A helical minibinder against an actinomycete glutaredoxin family protein

The target was a glutaredoxin family protein from Actinomycetes, with this sequence: MRALGGRGGREETPTGPAAPGPGDERVVLYGRAGCHLCADARAVVTAVAGRVGAGVREVDVDAPDPADEPGGRPGALAERYGELVPVVVVDGVQHAVYHVDPGRLEAALRRPPA

The starting design was an 82-residue minibinder: SRRALERAIEEARADLENNREIQEINIDYLRHVRARRRRLGPGSPEYERLSAIIRELERFHERMNRYIERLERRLERLEAQL

A model of the two together, with the target as the first chain:
């Protein structure tokens, strides 16, 4: 049980492991605010990834962290995926759009990452 | 350069093939949902829920068709530069 207080300041160490970053999750779910279909995809993705122990990152295509933009180019995700959300990417490869088949996703995640 | 162009063409072909496969998966899902609805009486809550899903899948299919057409045109433009 931690006695907690807030963390003391930020970590200043120049190397060593940082908090998990975008590259640690095998599954990325691209969505948009107010997208009902994105909630359905999230439910399937979360359930399947949890069964196999895979991490999931959710990215809003209209407000991504810069690390999530291809080549660091602002707007690239909205341009690429905006009409298609929800989009599921597994190990950097587009896996599904709209309907996520649980068995197909599980099979993809049971293969080792490339 | 020509090598970079050839890589871009390979990537565009792979992207197009992958998206066509994803489209077929959604078409198969639409067929599945339609078959389930057919077994129900109109007006039941489940019938109405499946009807909403079908309308969403049909609208999505239209968007996916337009997206695939864009990928096809991109591949054609790249191939024309060869």
């Amino acid at each position: 049980m931690r006695a907690l207080g807030g963390r003391g300041g930020r970590e200043e160490t120049p190397t060593g492991p940082a908090a998990p970053g975008p590259g640690d999750e095998r599954v990325v779910l691209y969505g948009r605010a107010g997208c009902h279909l994105c909630a359905d995809a999230r439910a399937v993705v979360t359930a399947v990834a949890g069964r196999v122990g895979a991490g999931v990152r959710e990215v809003d295509v209209d407000a991504p962290d810069p690390a999530d933009e291809p080549g660091g180019r602002p707007g690239a995700l909205a341009e690429r995926y905006g009409e298609l959300v929800p989009v599921v990417v597994v190990d950097g490869v587009q896996h599904a759009v709209y309907h996520v088949d649980p068995g197909r996703l599980e099979a993809a995640l049971r293969r080792p990452p490339a | 350069s020509r090598r970079a162009l050839e890589r871009a063409i390979e990537e565009a072909r792979a992207d197009l093939e992958n998206n066509r496969e994803i489209q077929e998966i959604n078409i198969d899902y639409l067929r599945h949902v339609r078959a389930r609805r057919r077994r129900l009486g109109p007006g039941s809550p489940e019938y109405e829920r499946l009807s909403a899903i079908i309308r969403e899948l049909e609208r999505f299919h239209e968007r996916m068709n337009r997206y695939i057409e864009r990928l096809e045109r991109r591949l054609e433009r790249l191939e024309a530069q060869l």

All structures and outcomes described here came from computational prediction, not from measurement.

The design lay against the target with two helices. On helix 1, Asn18 and Asn19 hydrogen-bonded to target Gln94, and Ile22 covered the target strand from Gln94 to Val97. Binder Glu21 and Ile25 met target Arg104, while binder Asn26 bonded to the backbone of target Val97 and His99, and binder Tyr29 rested on that histidine. On helix 2, Glu56 touched target Leu37, Leu57 and Phe60 met target Tyr98, and Tyr67 covered target Leu84. Binder Arg63 and Arg70 made polar contacts with target Glu83.

1. The variant H32E ranked about the same as the starting design and was not kept. This helix 1 position made no lasting contact with the target as either histidine or glutamate, which probably explains why the new charge was tolerated.

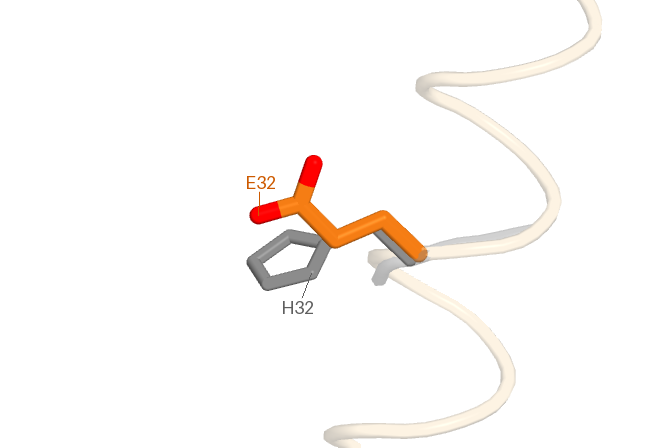
The H32E site, with no target residue near enough to draw; close-ups show the old side chain in gray, the new one in orange and target residues in blue. Here and below, any dashes link polar atoms that lie close in one sampled model; a bond that most other predictions lack is treated as absent in the text.

2. I22L/Y29L/E56M/Y67A was predicted to bind far worse than the start. The edits altered contacts with the target strand and with target His99, Leu37 and Leu84, and the variant could not be placed reliably. Losing two aromatic rings or reshaping the side chain on the strand may have spoiled the fit, but the effects could not be separated.

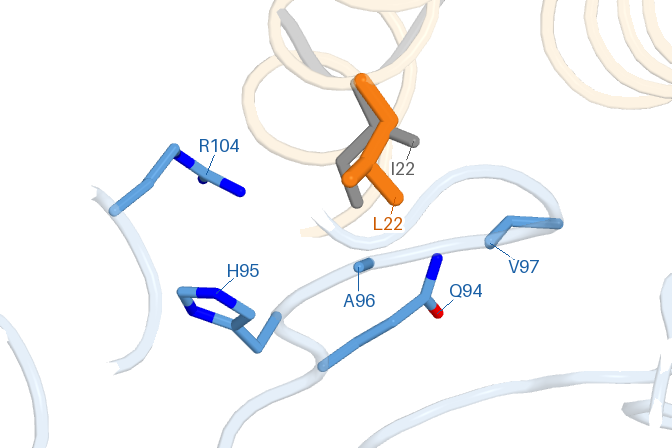
I22L with target Gln94, His95, Ala96, Val97 and Arg104, the variant overlaid on the earlier design's pose.

3. With N19S/I22Q/N26E/F60I, the design ranked far worse than the start. The original residues had all engaged the target stretch from Gln94 to His99, and without them no convincing binding arrangement emerged. Putting polar glutamine at a packing position was one plausible cost among several.

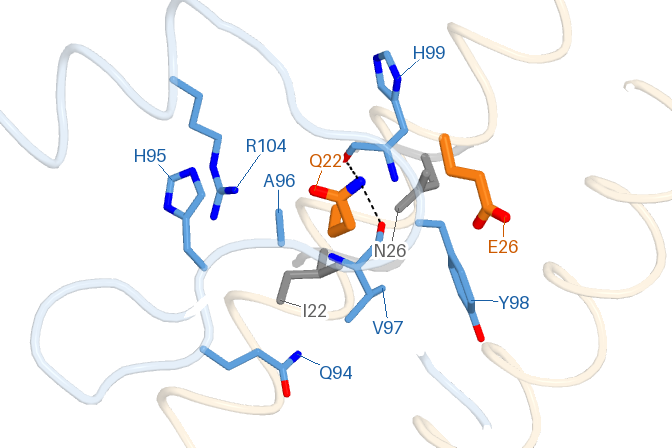
I22Q and N26E beside target Gln94 through His99 and Arg104.

4. I25H/N26D/I53L/M64F was predicted to bind more tightly than the start and became the best design so far. Binder His25 kept the packing against target Arg104 and added a hydrogen bond. On helix 2, Met64 had only grazed target Leu84, whereas Phe64 packed against both Leu84 and Val97, a hydrophobic patch suited to a broad ring. Binder Asp26 lost the backbone hydrogen bonds of the asparagine, and position 53 stayed marginal to target Tyr98. His25 and Phe64 were plausible contributors, though this variant isolated neither.

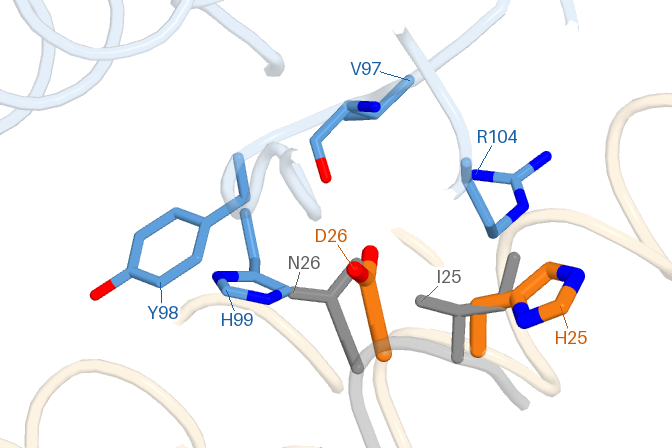
N26D and I25H with target Val97, Tyr98, His99 and Arg104.

5. N19S/E56Q/R63N/Y67R was expected to be a weaker binder than variant 4. The shorter binder residues Ser19 and Asn63 lost hydrogen bonds to target Gln94 and the Glu83 backbone, respectively. Binder Gln56 made closer contact with target Leu37, and binder Arg67 still lay on target Leu84, but this apparently did not make up for the losses.

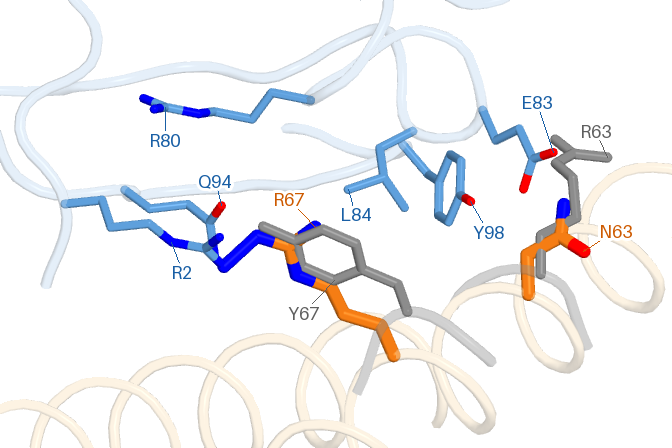
Y67R and R63N with target Arg2, Arg80, Glu83, Leu84, Gln94 and Tyr98.

6. The combination N18I/L57A/R63N/F64I ranked far worse than variant 4. Its position on the target was uncertain. The replaced residues had bonded to the backbone of target Gln94 and Glu83 and packed against target Leu84, Val97 and Tyr98, so both polar and hydrophobic recognition may have suffered.

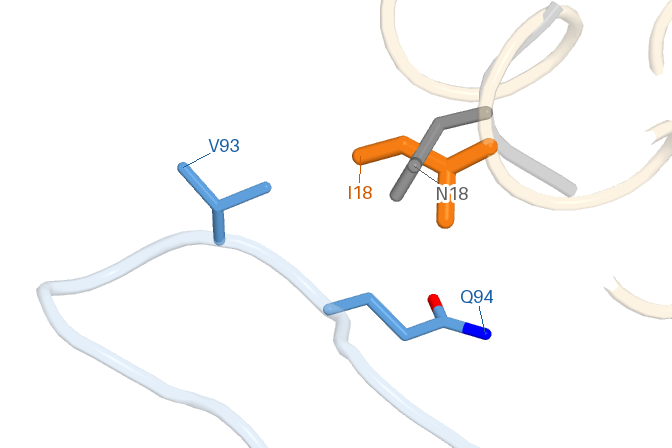
N18I near target Val93 and Gln94, with the variant superimposed on the earlier design's pose.

7. The edit Q23S was predicted to be helpful and was added to those of variant 4. Neither side chain at this helix 1 position held a steady contact with the target. On the other helix, binder Arg63 gained packing against target Glu83, suggesting an indirect adjustment, but the contacts gave no clear explanation.

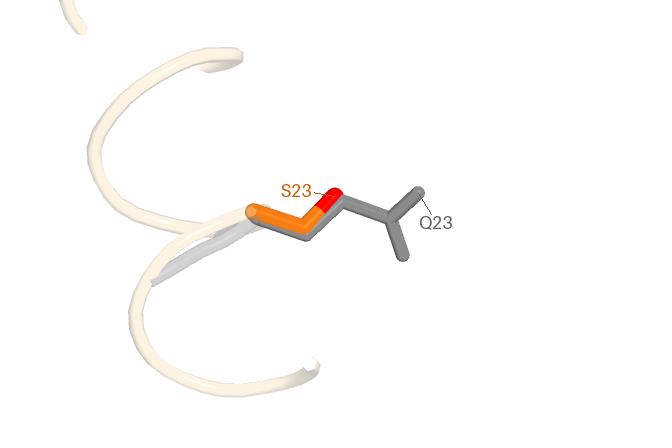
The Q23S site, with no target residue close enough to be shown.

8. H25Q was predicted to bind more weakly than variant 7, now the best design so far. Glutamine both hydrogen-bonded to target Arg104 and packed against it, as histidine had, so the contacts did not account for the difference. A rigid ring may sit against arginine more favorably than a flexible amide side chain.

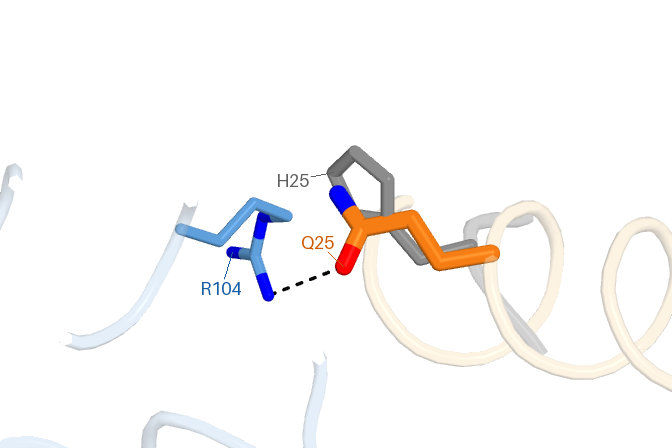
H25Q next to target Arg104.

9. For N18D/I22T/Y29R/L57I, the prediction was much weaker binding than for variant 7. No reliable complex was obtained. The helix 1 edits placed a negative charge by the backbone of target Gln94, reduced the hydrophobic cover of the strand and removed the ring against target His99. Any of these, or the helix 2 edit near target Leu37, could have contributed.

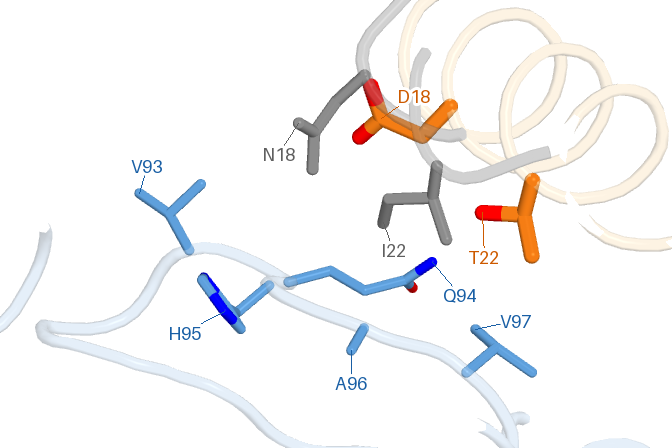
I22T and N18D along target Val93 through Val97.

10. F64L ranked worse than variant 7. Binder Phe64 had spanned target Leu84, Val97 and Tyr98, while leucine reached only Tyr98. Since both side chains are hydrophobic, the size and shape of the ring probably mattered for bridging the target's helix, strand and loop.

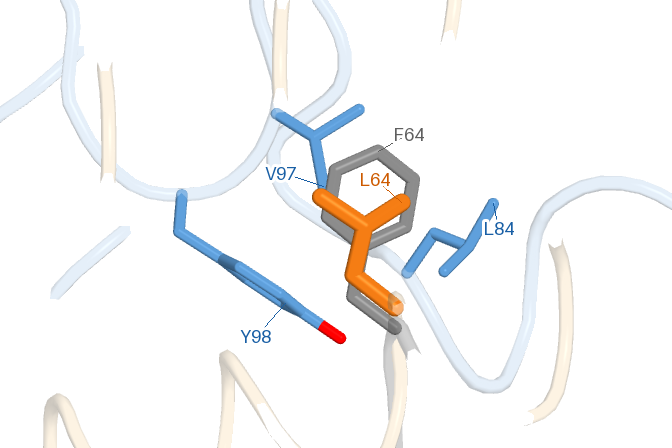
F64L with target Leu84, Val97 and Tyr98.

11. N19Y was predicted to be harmless, but offered no advantage over variant 7 and was not kept. Tyrosine preserved a hydrogen bond to target Gln94 and added packing there and on target Leu84. Binder Glu11 gained a salt bridge to target Arg80, and binder Asp15 a hydrogen bond to Gln94. Meanwhile, binder Asn18 switched from the backbone of Gln94 to its side chain, and binder Arg63 lost its packing on target Glu83. The gains and losses may have cancelled.

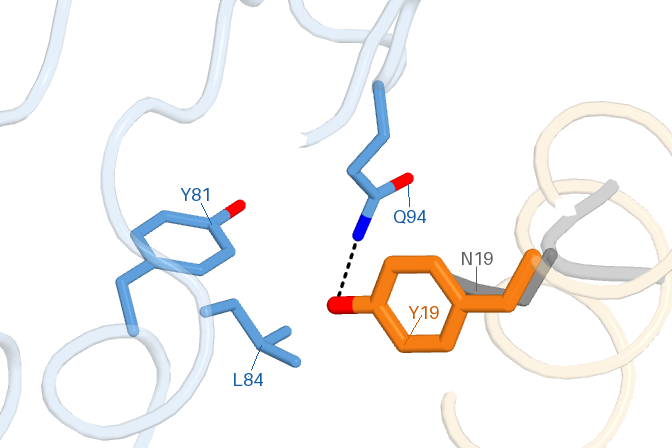
N19Y among target Tyr81, Leu84 and Gln94.

12. The N18H variant was expected to be a much weaker binder than variant 7. Histidine retained the hydrogen bond to the backbone of target Gln94 and also packed against that residue, but binder Ile22 lost contact with target His95. The bulkier ring may have disturbed how helix 1 sat on the strand, although the visible change was small for so large an effect.

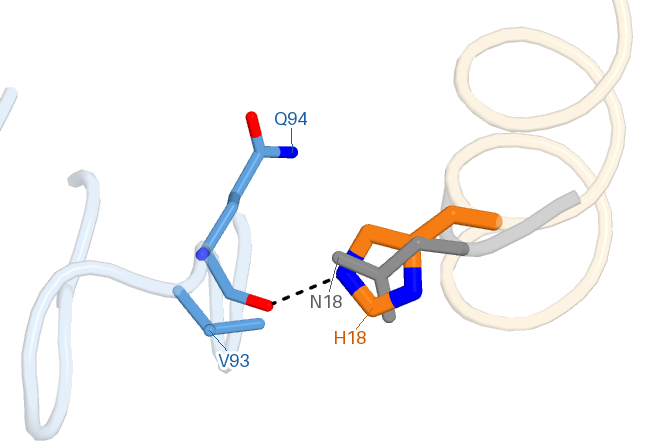
N18H beside target Val93 and Gln94.

13. Compared with variant 7, Y29T was predicted to be very harmful. Threonine still touched target His99, while binder Arg63 lost its packing against target Glu83. A small branched side chain presumably could not replace the broad aromatic surface that tyrosine had offered the histidine.

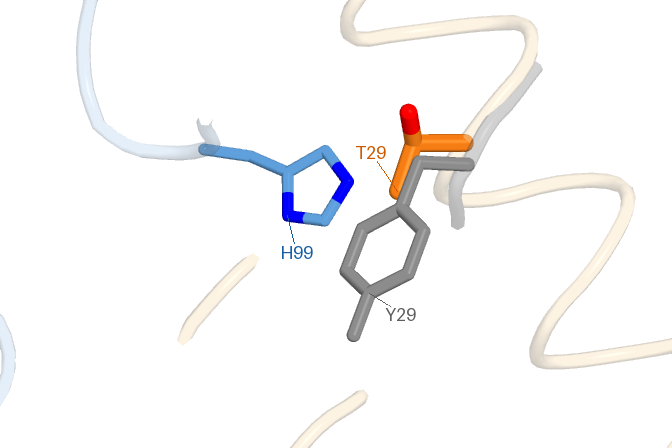
Y29T next to target His99.

14. Y29A/F60H/R63E/Y67E ranked far worse than variant 7. It had no well-defined placement on the target. Removing the ring from target His99 echoed variant 13, and the new glutamates, at positions that had faced target Glu83 and Leu84, may have been repelled by Glu83. The part played by binder His60 could not be distinguished.

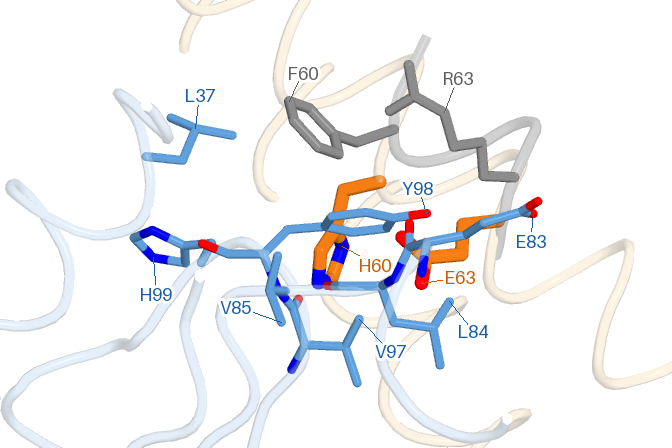
F60H and R63E with target Leu37, Glu83, Leu84, Val85, Val97, Tyr98 and His99, the variant laid over the earlier design's pose.

15. H25Q/H61Y/F64Q/N65E was predicted to bind far more weakly than variant 7. Binder Gln64 lost target Leu84 and Val97, as leucine had, and H25Q kept its contacts but had already ranked worse alone. Binder Tyr61 packed against target Tyr98 and binder Arg70 gained a salt bridge to target Glu83, apparently without compensating. Binder position 65 had no steady contact before or after.

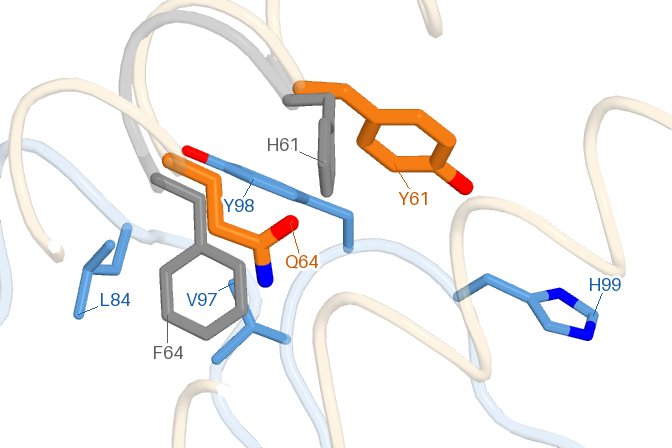
F64Q and H61Y with target Leu84, Val97, Tyr98 and His99.

16. F60A was predicted to bind better than variant 7 and was carried forward into the best design so far. Binder Phe60 had contacted target Leu37 and Tyr98, and alanine kept only the latter. Losing a contact did not itself explain the gain. Removing the bulky ring may have let helix 2 settle more comfortably around the target tyrosine.

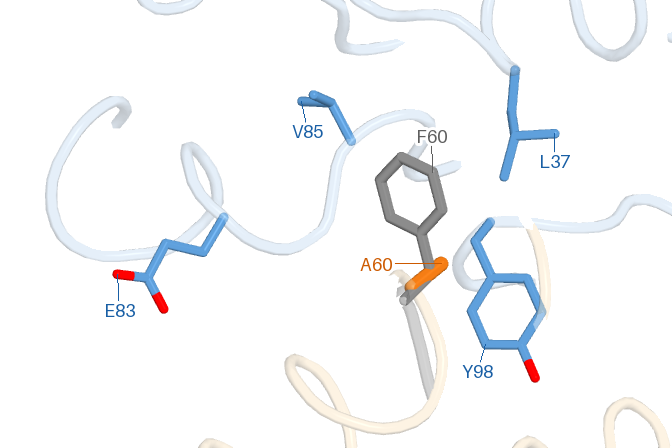
F60A with target Leu37, Glu83, Val85 and Tyr98.

17. D26Y ranked far worse than variant 16. Binder Asp26 had packed against target Tyr98, and tyrosine extended this contact to target His99. However, binder Leu57 and His61 both lost their packing on Tyr98, and His61 also lost its hydrogen bond to it. A large ring on helix 1 seemed to disrupt the way helix 2 held the same target residue.

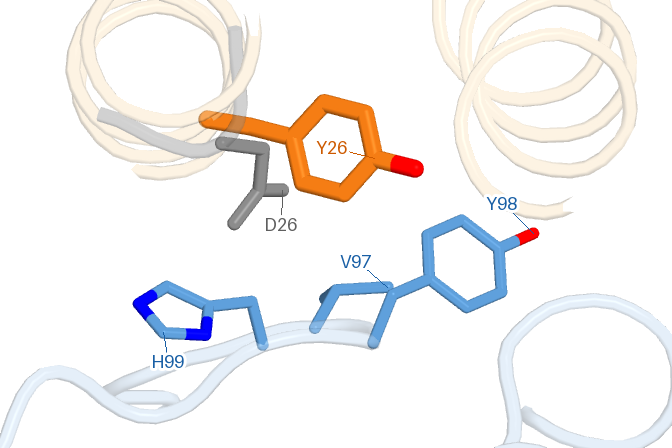
D26Y beside target Val97, Tyr98 and His99.

18. With D26L, the design was expected to be a weaker binder than variant 16. Leucine packed against target Tyr98, and binder Arg63 gained a hydrogen bond to that residue, but the same Leu57 and His61 contacts disappeared. As leucine is only modestly larger than aspartate, polarity as well as size may have mattered here.

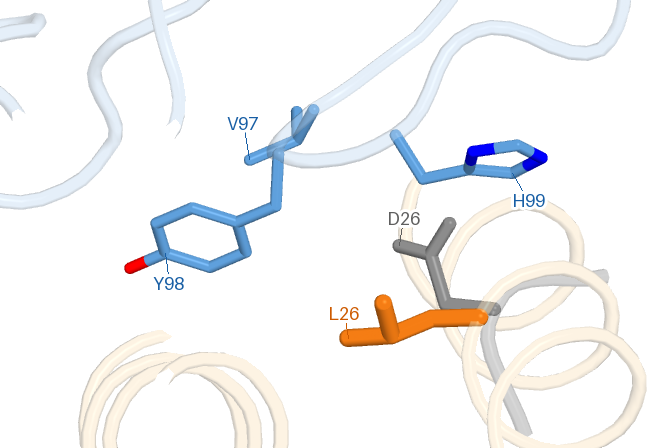
D26L beside target Val97, Tyr98 and His99.

Variant 16 was the best design overall and ranked far better than the start. It carried Q23S/I25H/N26D/I53L/F60A/M64F, giving this sequence: SRRALERAIEEARADLENNREISEHDIDYLRHVRARRRRLGPGSPEYERLSALIRELERAHERFNRYIERLERRLERLEAQL

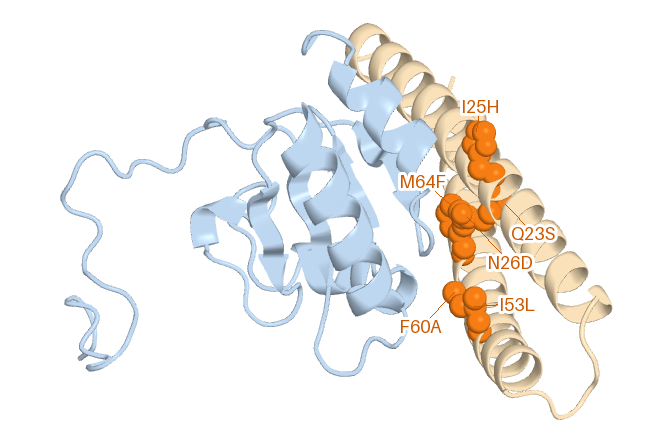
The whole final complex, with the target in pale blue, the binder in pale orange and side chains that differ from the start as orange spheres.

On helix 1, the predictions favored compact residues along the target strand and rings beside target Arg104 and His99. Binder Asn18 was preferred to histidine at the backbone of target Gln94, while position 19 accepted either asparagine or tyrosine as a hydrogen-bonding partner. Hydrophobic Ile22 covered the strand, though it was never edited alone. Binder His25 suited Arg104 better than glutamine did, and binder Tyr29 suited His99 far better than threonine. Serine was favored at binder position 23 for reasons that remained unclear.

On helix 2, the predictions favored aromatic Phe64 across target Leu84, Val97 and Tyr98, with a small residue at position 60. Binder Leu57 and His61 helped hold Tyr98, joined from helix 1 by the short, polar Asp26. Binder Arg63 and Tyr67 met target Glu83 and Leu84, though they were edited only in combinations. The changes to avoid were bulky or hydrophobic residues at position 26, loss of the rings at positions 25, 29 and 64, and possibly acidic residues facing target Glu83.